# An antibody Fv against a bacterial XRE family transcriptional regulator

The binder covers a surface of helices and connecting loops on a bacterial XRE family transcriptional regulator. This surface mixes arginines, lysines and glutamates with polar, aliphatic and aromatic side chains.

Target sequence: MRDTDVLYGEDAQALRKKAGLTQTQLAERWGLTRQQIGRYEKTGQTVPPKEADAYRGLVLTVQRNAT

Starting design: VH: EVQLVESGGGLVQPGGSLRLSCAASGFTFSKFNMNWVRQAPGKGLEWVGEIETFLGRDTTHYAESVKGRFTISRDDSKNSLYLQMNSLKTEDTAVYYCARLLLLYFPGMTPEDYEAPWGQGTTVTVSS VL: DIVMTQTPLSLSVTPGQPASISCKSSQSLVDEDGDDFLNWVLQKPGQSPQRLIYEASKRDSGVPDRFSGSGSGTDFTLKISRVEAEDVGVYYCMQDLDFPTFGQGTKLEIK

All structures and effects on binding described here come from computation, and none has been measured. Binder residues are marked heavy or light, and all others belong to the target. Numbering runs sequentially along each chain and follows no antibody scheme. Each trial is compared with the reference, the best design up to that point.

## The third loops beside target T33, Q35 and R39

Q: Light F99, in CDR-L3, rests against target R39. What does the mutation light F99L do?

A: It is expected to make little difference, and the starting design remains the reference. The leucine only grazes R39, while light D33 gains a hydrogen bond to the backbone of T24. An aromatic ring can pair well with arginine, but this contact seems to contribute little.

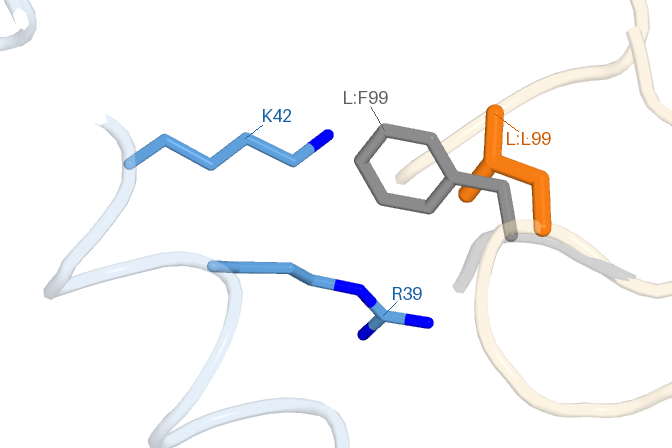
Light F99L near target R39 and K42, with the old side chain in gray, the new one in orange and target residues in blue. Each close-up shows one of several predicted models, with close polar atoms joined by dashes; the description keeps to bonds found in a majority of the models.

Q: Light D96, also in CDR-L3, hydrogen-bonds through its backbone to target Q35. How does light D96S fare?

A: The mutation is expected to hurt and is dropped. The variant cannot be placed reliably on the target, so its contacts are unknown. Serine has the same backbone groups, which suggests that the aspartate side chain matters in another way, perhaps through its charge or by shaping the loop.

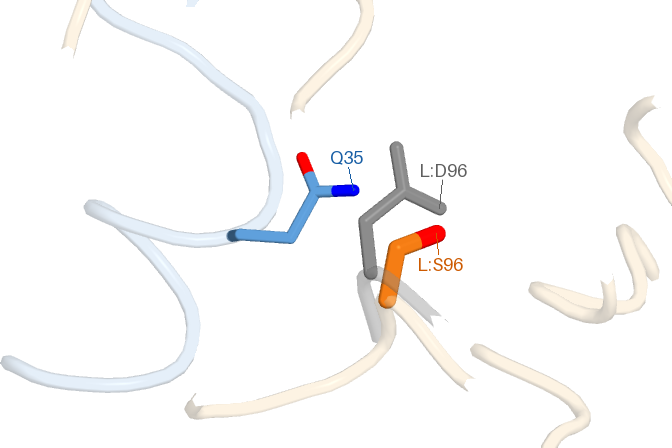
Light D96S beside target Q35.

Q: Heavy L103, in CDR-H3, makes only glancing contact with target T33. What follows from heavy L103R?

A: This is expected to help greatly, and the variant becomes the reference. The arginine has no more than the same glancing contact with T33. Elsewhere, heavy N33 and heavy E52 give up their hydrogen bonds to Q36. Heavy N33 now leans on T33, and heavy E52 meets L32 and hydrogen-bonds to the T33 backbone. Heavy L104 loses its contact with G31.

These exchanges do not readily explain so large a gain. An effect on loop shape or charge balance is possible.

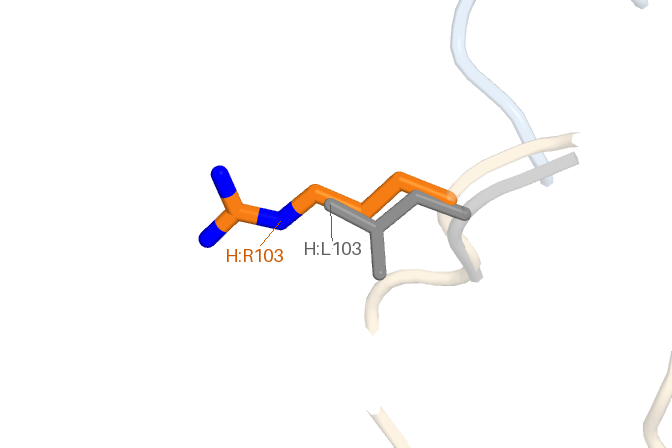
Heavy L103R, with no target residue near enough to be drawn.

## Charge pairs at target R16 and R39

Q: Light E32, in CDR-L1, forms a salt bridge with target R16, lies against T22 and hydrogen-bonds to the backbone of Q23. What is the effect of light E32D?

A: It is expected to hurt badly and is not kept. No dependable bound arrangement emerges for the variant. Aspartate preserves the charge but is one methylene shorter, so the site probably depends on the reach of glutamate.

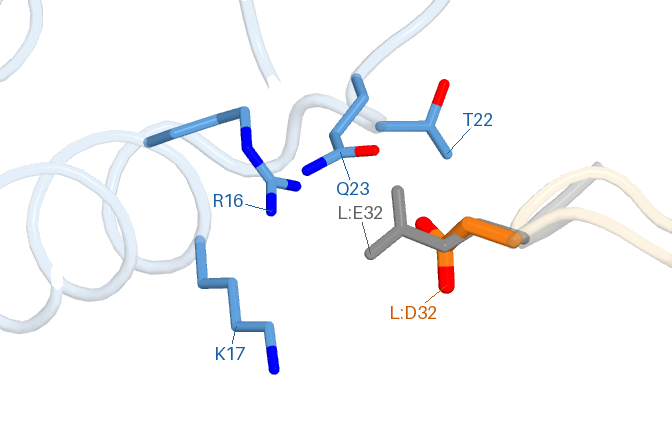
Light E32D, with the variant laid onto the earlier design's pose, near target R16, K17, T22 and Q23.

Q: Heavy E50, in CDR-H2, makes a salt bridge with target R39. What happens with heavy E50D?

A: This change is expected to hurt, so the reference stands. The aspartate holds no lasting contact with the target. Heavy E52 pairs with R39 and heavy N33 bonds to Q36 again, while their contacts with the L32 and T33 stretch disappear. The likely reason is that the shorter acid cannot reach the arginine.

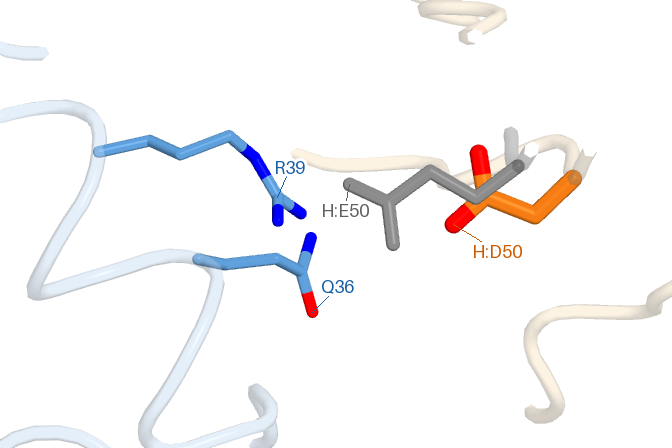
Heavy E50D beside target Q36 and R39.

## The heavy chain across the target's central helices

Q: Heavy F54, in CDR-H2, nestles among target W30, L32, Y40 and E51. How does heavy F54M compare?

A: Methionine is expected to hurt here, and phenylalanine stays. The new side chain finds no stable contact. Heavy N33 and heavy E52 again let go of the L32 and T33 stretch, although heavy E52 pairs with R39, heavy R57 meets K50 and light E32 pairs with K17. A broad, rigid ring probably fills this largely hydrophobic patch better than a flexible chain does.

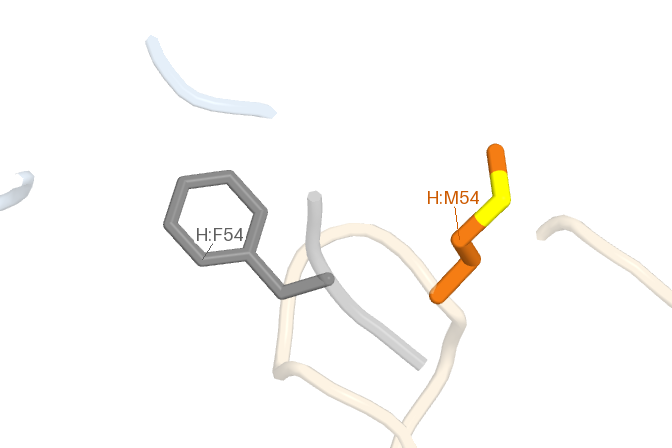
Heavy F54M, with the old binder laid onto the new pose and no target residue near enough to be drawn.

Q: Heavy Y105, in CDR-H3, lies against target E28. What does heavy Y105H bring?

A: It is expected to hurt a great deal and is discarded. Histidine merely brushes A27, E28 and G31. Heavy E52 gains the salt bridge with R39, while it and heavy N33 lose their contacts around L32 and T33. The smaller, more polar ring seems unable to cover this helix surface as tyrosine does.

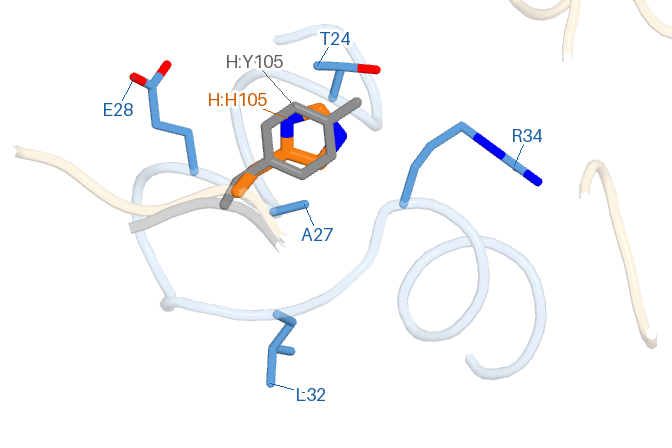
Heavy Y105H among target T24, A27, E28, L32 and R34.

Q: In the reference, heavy E50 still pairs with target R39. What is the result of heavy E50T?

A: Threonine is expected to hurt severely, so glutamate is retained. Like aspartate, it makes no persistent target contact, and heavy N33 and heavy E52 rearrange in the same way. Light E32 also settles against Q23. Together, the trials at this position suggest that both length and charge count: aspartate gives up reach, and threonine gives up the charge as well.

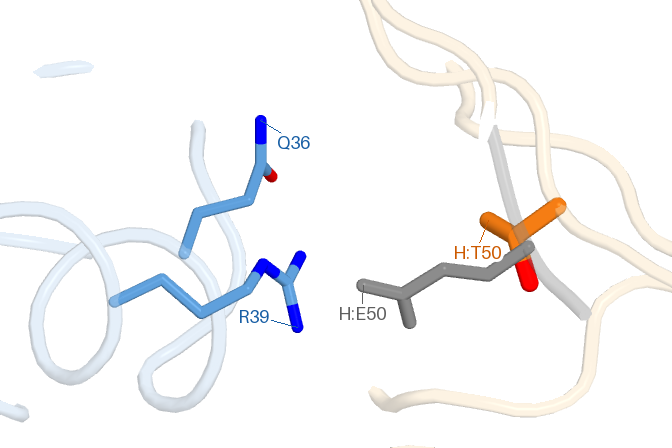
Heavy E50T beside target Q36 and R39.

## CDR-H3 at the target loop from G31 to T33

Q: Heavy L104 sits against target L32 and T33. How does the design respond to heavy L104Q?

A: The mutation is expected to help, and the reference now carries heavy L103R + heavy L104Q. Glutamine keeps the contacts with L32 and T33 and adds a hydrogen bond to the backbone of G31. Heavy F106 also comes to rest on G31. Heavy N33 and heavy E52 leave this target loop, bonding to Q36 and pairing with R39, respectively.

Loops often expose backbone groups that lack a partner. Glutamine probably suits this one because its methylenes preserve the packing while its amide offers a bond that leucine cannot.

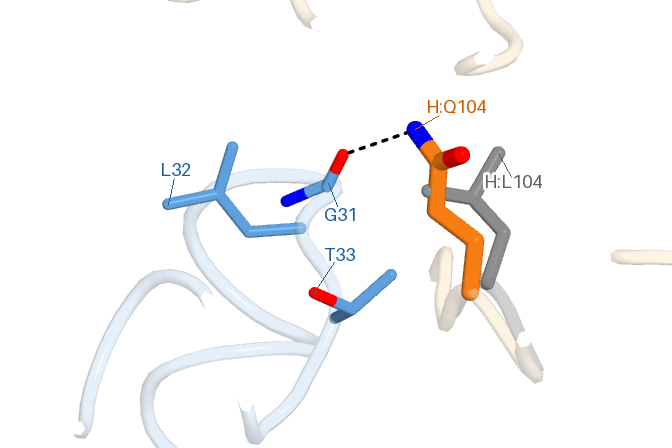
Heavy L104Q beside target G31, L32 and T33.

Q: Heavy Q104 now bonds to the backbone of target G31 and touches L32 and T33. What does heavy Q104G do?

A: Glycine is expected to hurt greatly, and glutamine is kept. The position no longer holds on to the target. Elsewhere, the backbone of heavy L55 bonds to K50, light D98 pairs with R39, and light D33 trades a hydrogen bond with the Q23 backbone for one with T24. These gains apparently cannot replace the missing side chain, and glycine may also loosen CDR-H3.

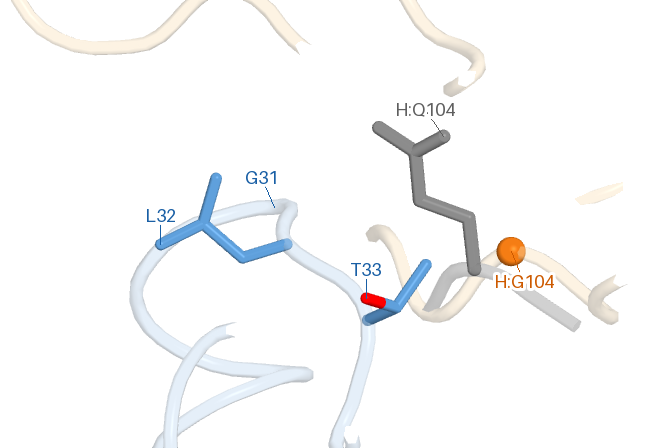
Heavy Q104G beside target G31, L32 and T33.

## CDR-L1 at target R34

Q: Light F37 presses against target R34 and Q35. What comes of light F37M?

A: It is expected to help, and it joins the two heavy chain mutations in the reference. Methionine stays against R34 but loses the contact with Q35. Along the same loop, light E32 gains a salt bridge with K17 and a hydrogen bond to Q23, and light D33 moves against Q23. A slimmer, more flexible side chain may let CDR-L1 settle more closely onto the target.

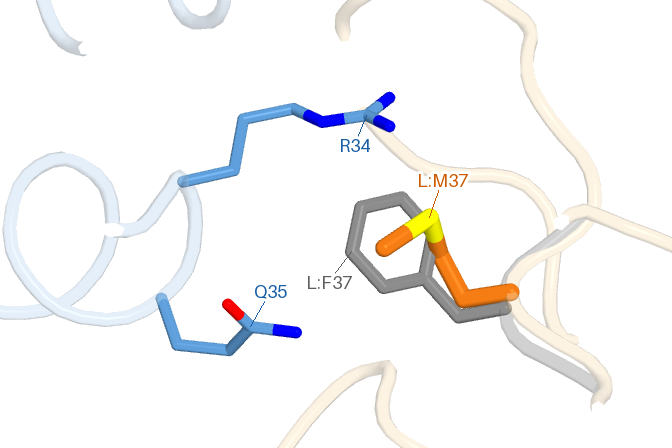
Light F37M beside target R34 and Q35.

## The C-terminal part of CDR-H3

Q: Heavy Y114 has no sustained contact with the target. What is the effect of heavy Y114R?

A: It is expected neither to help nor to hurt, and the reference is unchanged. Arginine does not engage the target either. Adding positive charge to CDR-H3 therefore does not seem to be a benefit in itself.

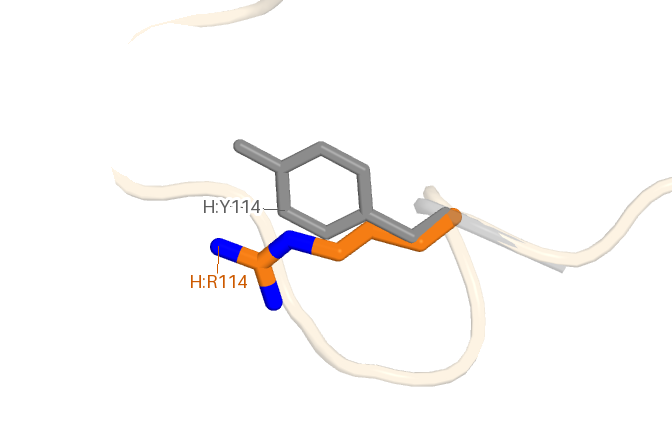
Heavy Y114R, with no target residue near enough to be drawn.

Q: Heavy T110 also lacks a regular partner on the target. How does heavy T110S fare?

A: No real change is expected, and threonine stays. Serine likewise makes no lasting contact, so the lost methyl group probably has no role at the interface.

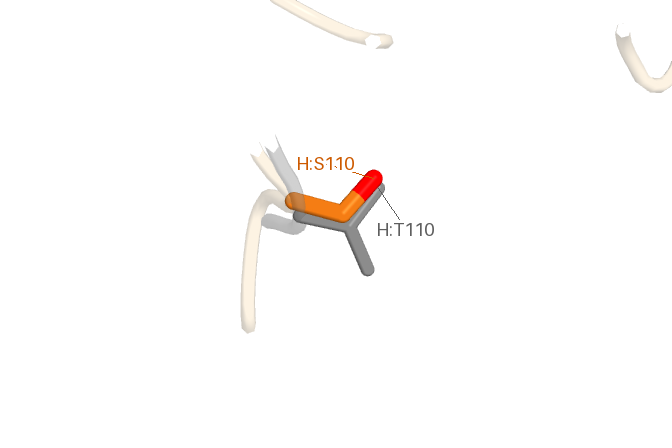
Heavy T110S, with no target residue close enough to show.

## CDR-L3 and CDR-H2 around target Q36 and R39

Q: Light F99 still rests against target R39. What does light F99L do in the current reference?

A: Once more it is expected to be neutral, and it is not adopted. Leucine only skims R39, while framework residue heavy H61 hydrogen-bonds to that arginine and light D98 forms salt bridges with R39 and K42. These neighbors may make up for whatever the ring provides.

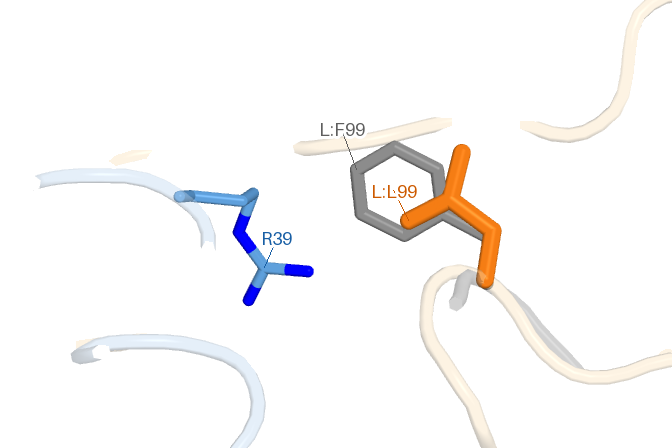
Light F99L beside target R39.

Q: Heavy E52, in CDR-H2, touches target Q36 and forms a salt bridge with R39. What follows from heavy E52A?

A: Predicted binding stays about the same, and the reference keeps its glutamate. Alanine still touches Q36 but cannot pair with R39. That salt bridge appears dispensable, perhaps because heavy E50 already supplies the arginine with an acidic partner.

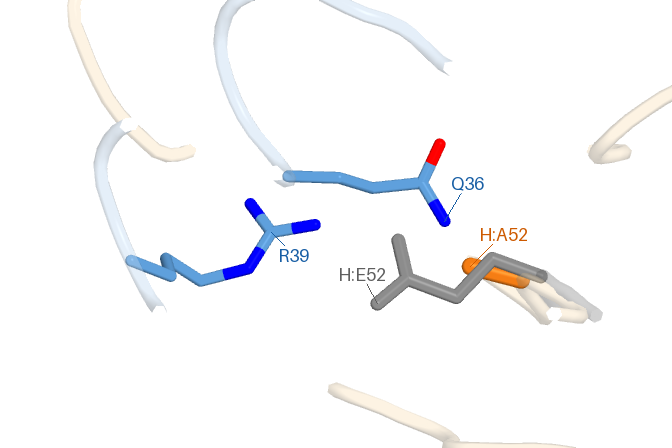
Heavy E52A beside target Q36 and R39.

Q: Heavy T53, also in CDR-H2, lightly brushes target L32 and Q36. What does heavy T53Q change?

A: Little effect is expected, and the mutation is left out. Glutamine has the same faint contact with L32 and Q36, so its extra length seems to find no new partner.

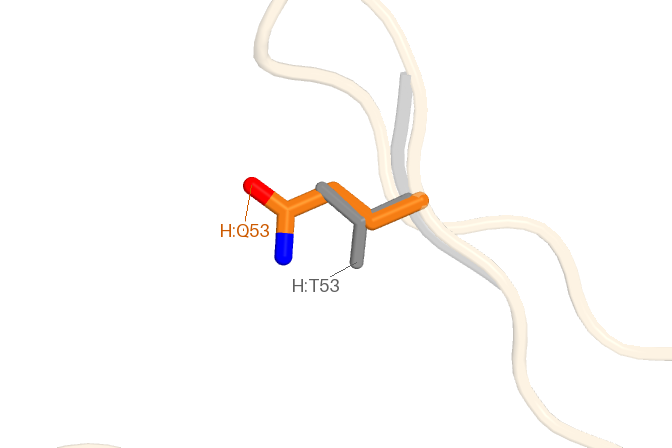
Heavy T53Q, with no target residue near enough to be drawn.

## The whole interface

The best design overall carries heavy L103R + heavy L104Q + light F37M. It is predicted to bind far better than the starting design, and its interface is modelled with confidence.

Final design: VH: EVQLVESGGGLVQPGGSLRLSCAASGFTFSKFNMNWVRQAPGKGLEWVGEIETFLGRDTTHYAESVKGRFTISRDDSKNSLYLQMNSLKTEDTAVYYCARLLRQYFPGMTPEDYEAPWGQGTTVTVSS VL: DIVMTQTPLSLSVTPGQPASISCKSSQSLVDEDGDDMLNWVLQKPGQSPQRLIYEASKRDSGVPDRFSGSGSGTDFTLKISRVEAEDVGVYYCMQDLDFPTFGQGTKLEIK

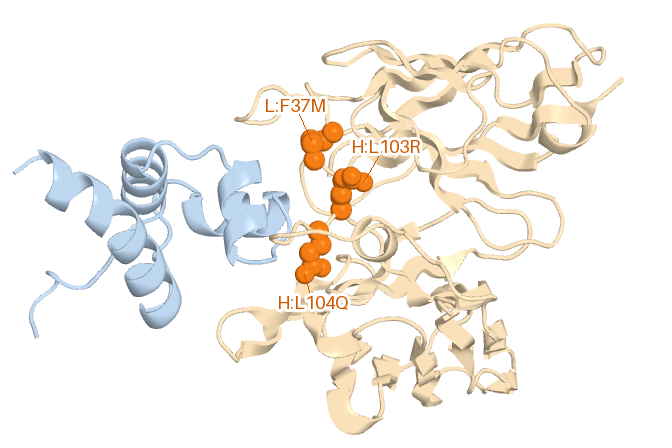
The final complex, with the target in pale blue, the binder in pale orange and the side chains that differ from the start as orange spheres.

Opposite the target's basic residues, the predictions favor acids with enough reach: glutamate at heavy 50 for R39, and at light 32 for R16 and K17. They also prefer aspartate to serine at light 96, beside Q35. In the final model, light D31, light D35 and light E55 pair with R34, and heavy R57 pairs with E51, though no trial tests these positions.

For packing, the predictions favor phenylalanine at heavy 54, against W30, L32 and Y40, and tyrosine at heavy 105, along T24, A27 and E28. Beside R34, they prefer flexible methionine to phenylalanine at light 37. Heavy 104 does best with glutamine, which both fits against the target loop and bonds to its backbone. Arginine is strongly favored over leucine at heavy 103, for reasons the contacts leave open.

The changes to avoid, by these predictions, are shortening the glutamates at heavy 50 and light 32, removing the charge at heavy 50 or light 96, trading the rings at heavy 54 and heavy 105 for smaller side chains, and stripping heavy 104 to glycine. Heavy 52, 53, 110 and 114 and light 99 tolerate the mutations tried but show no predicted gain from them.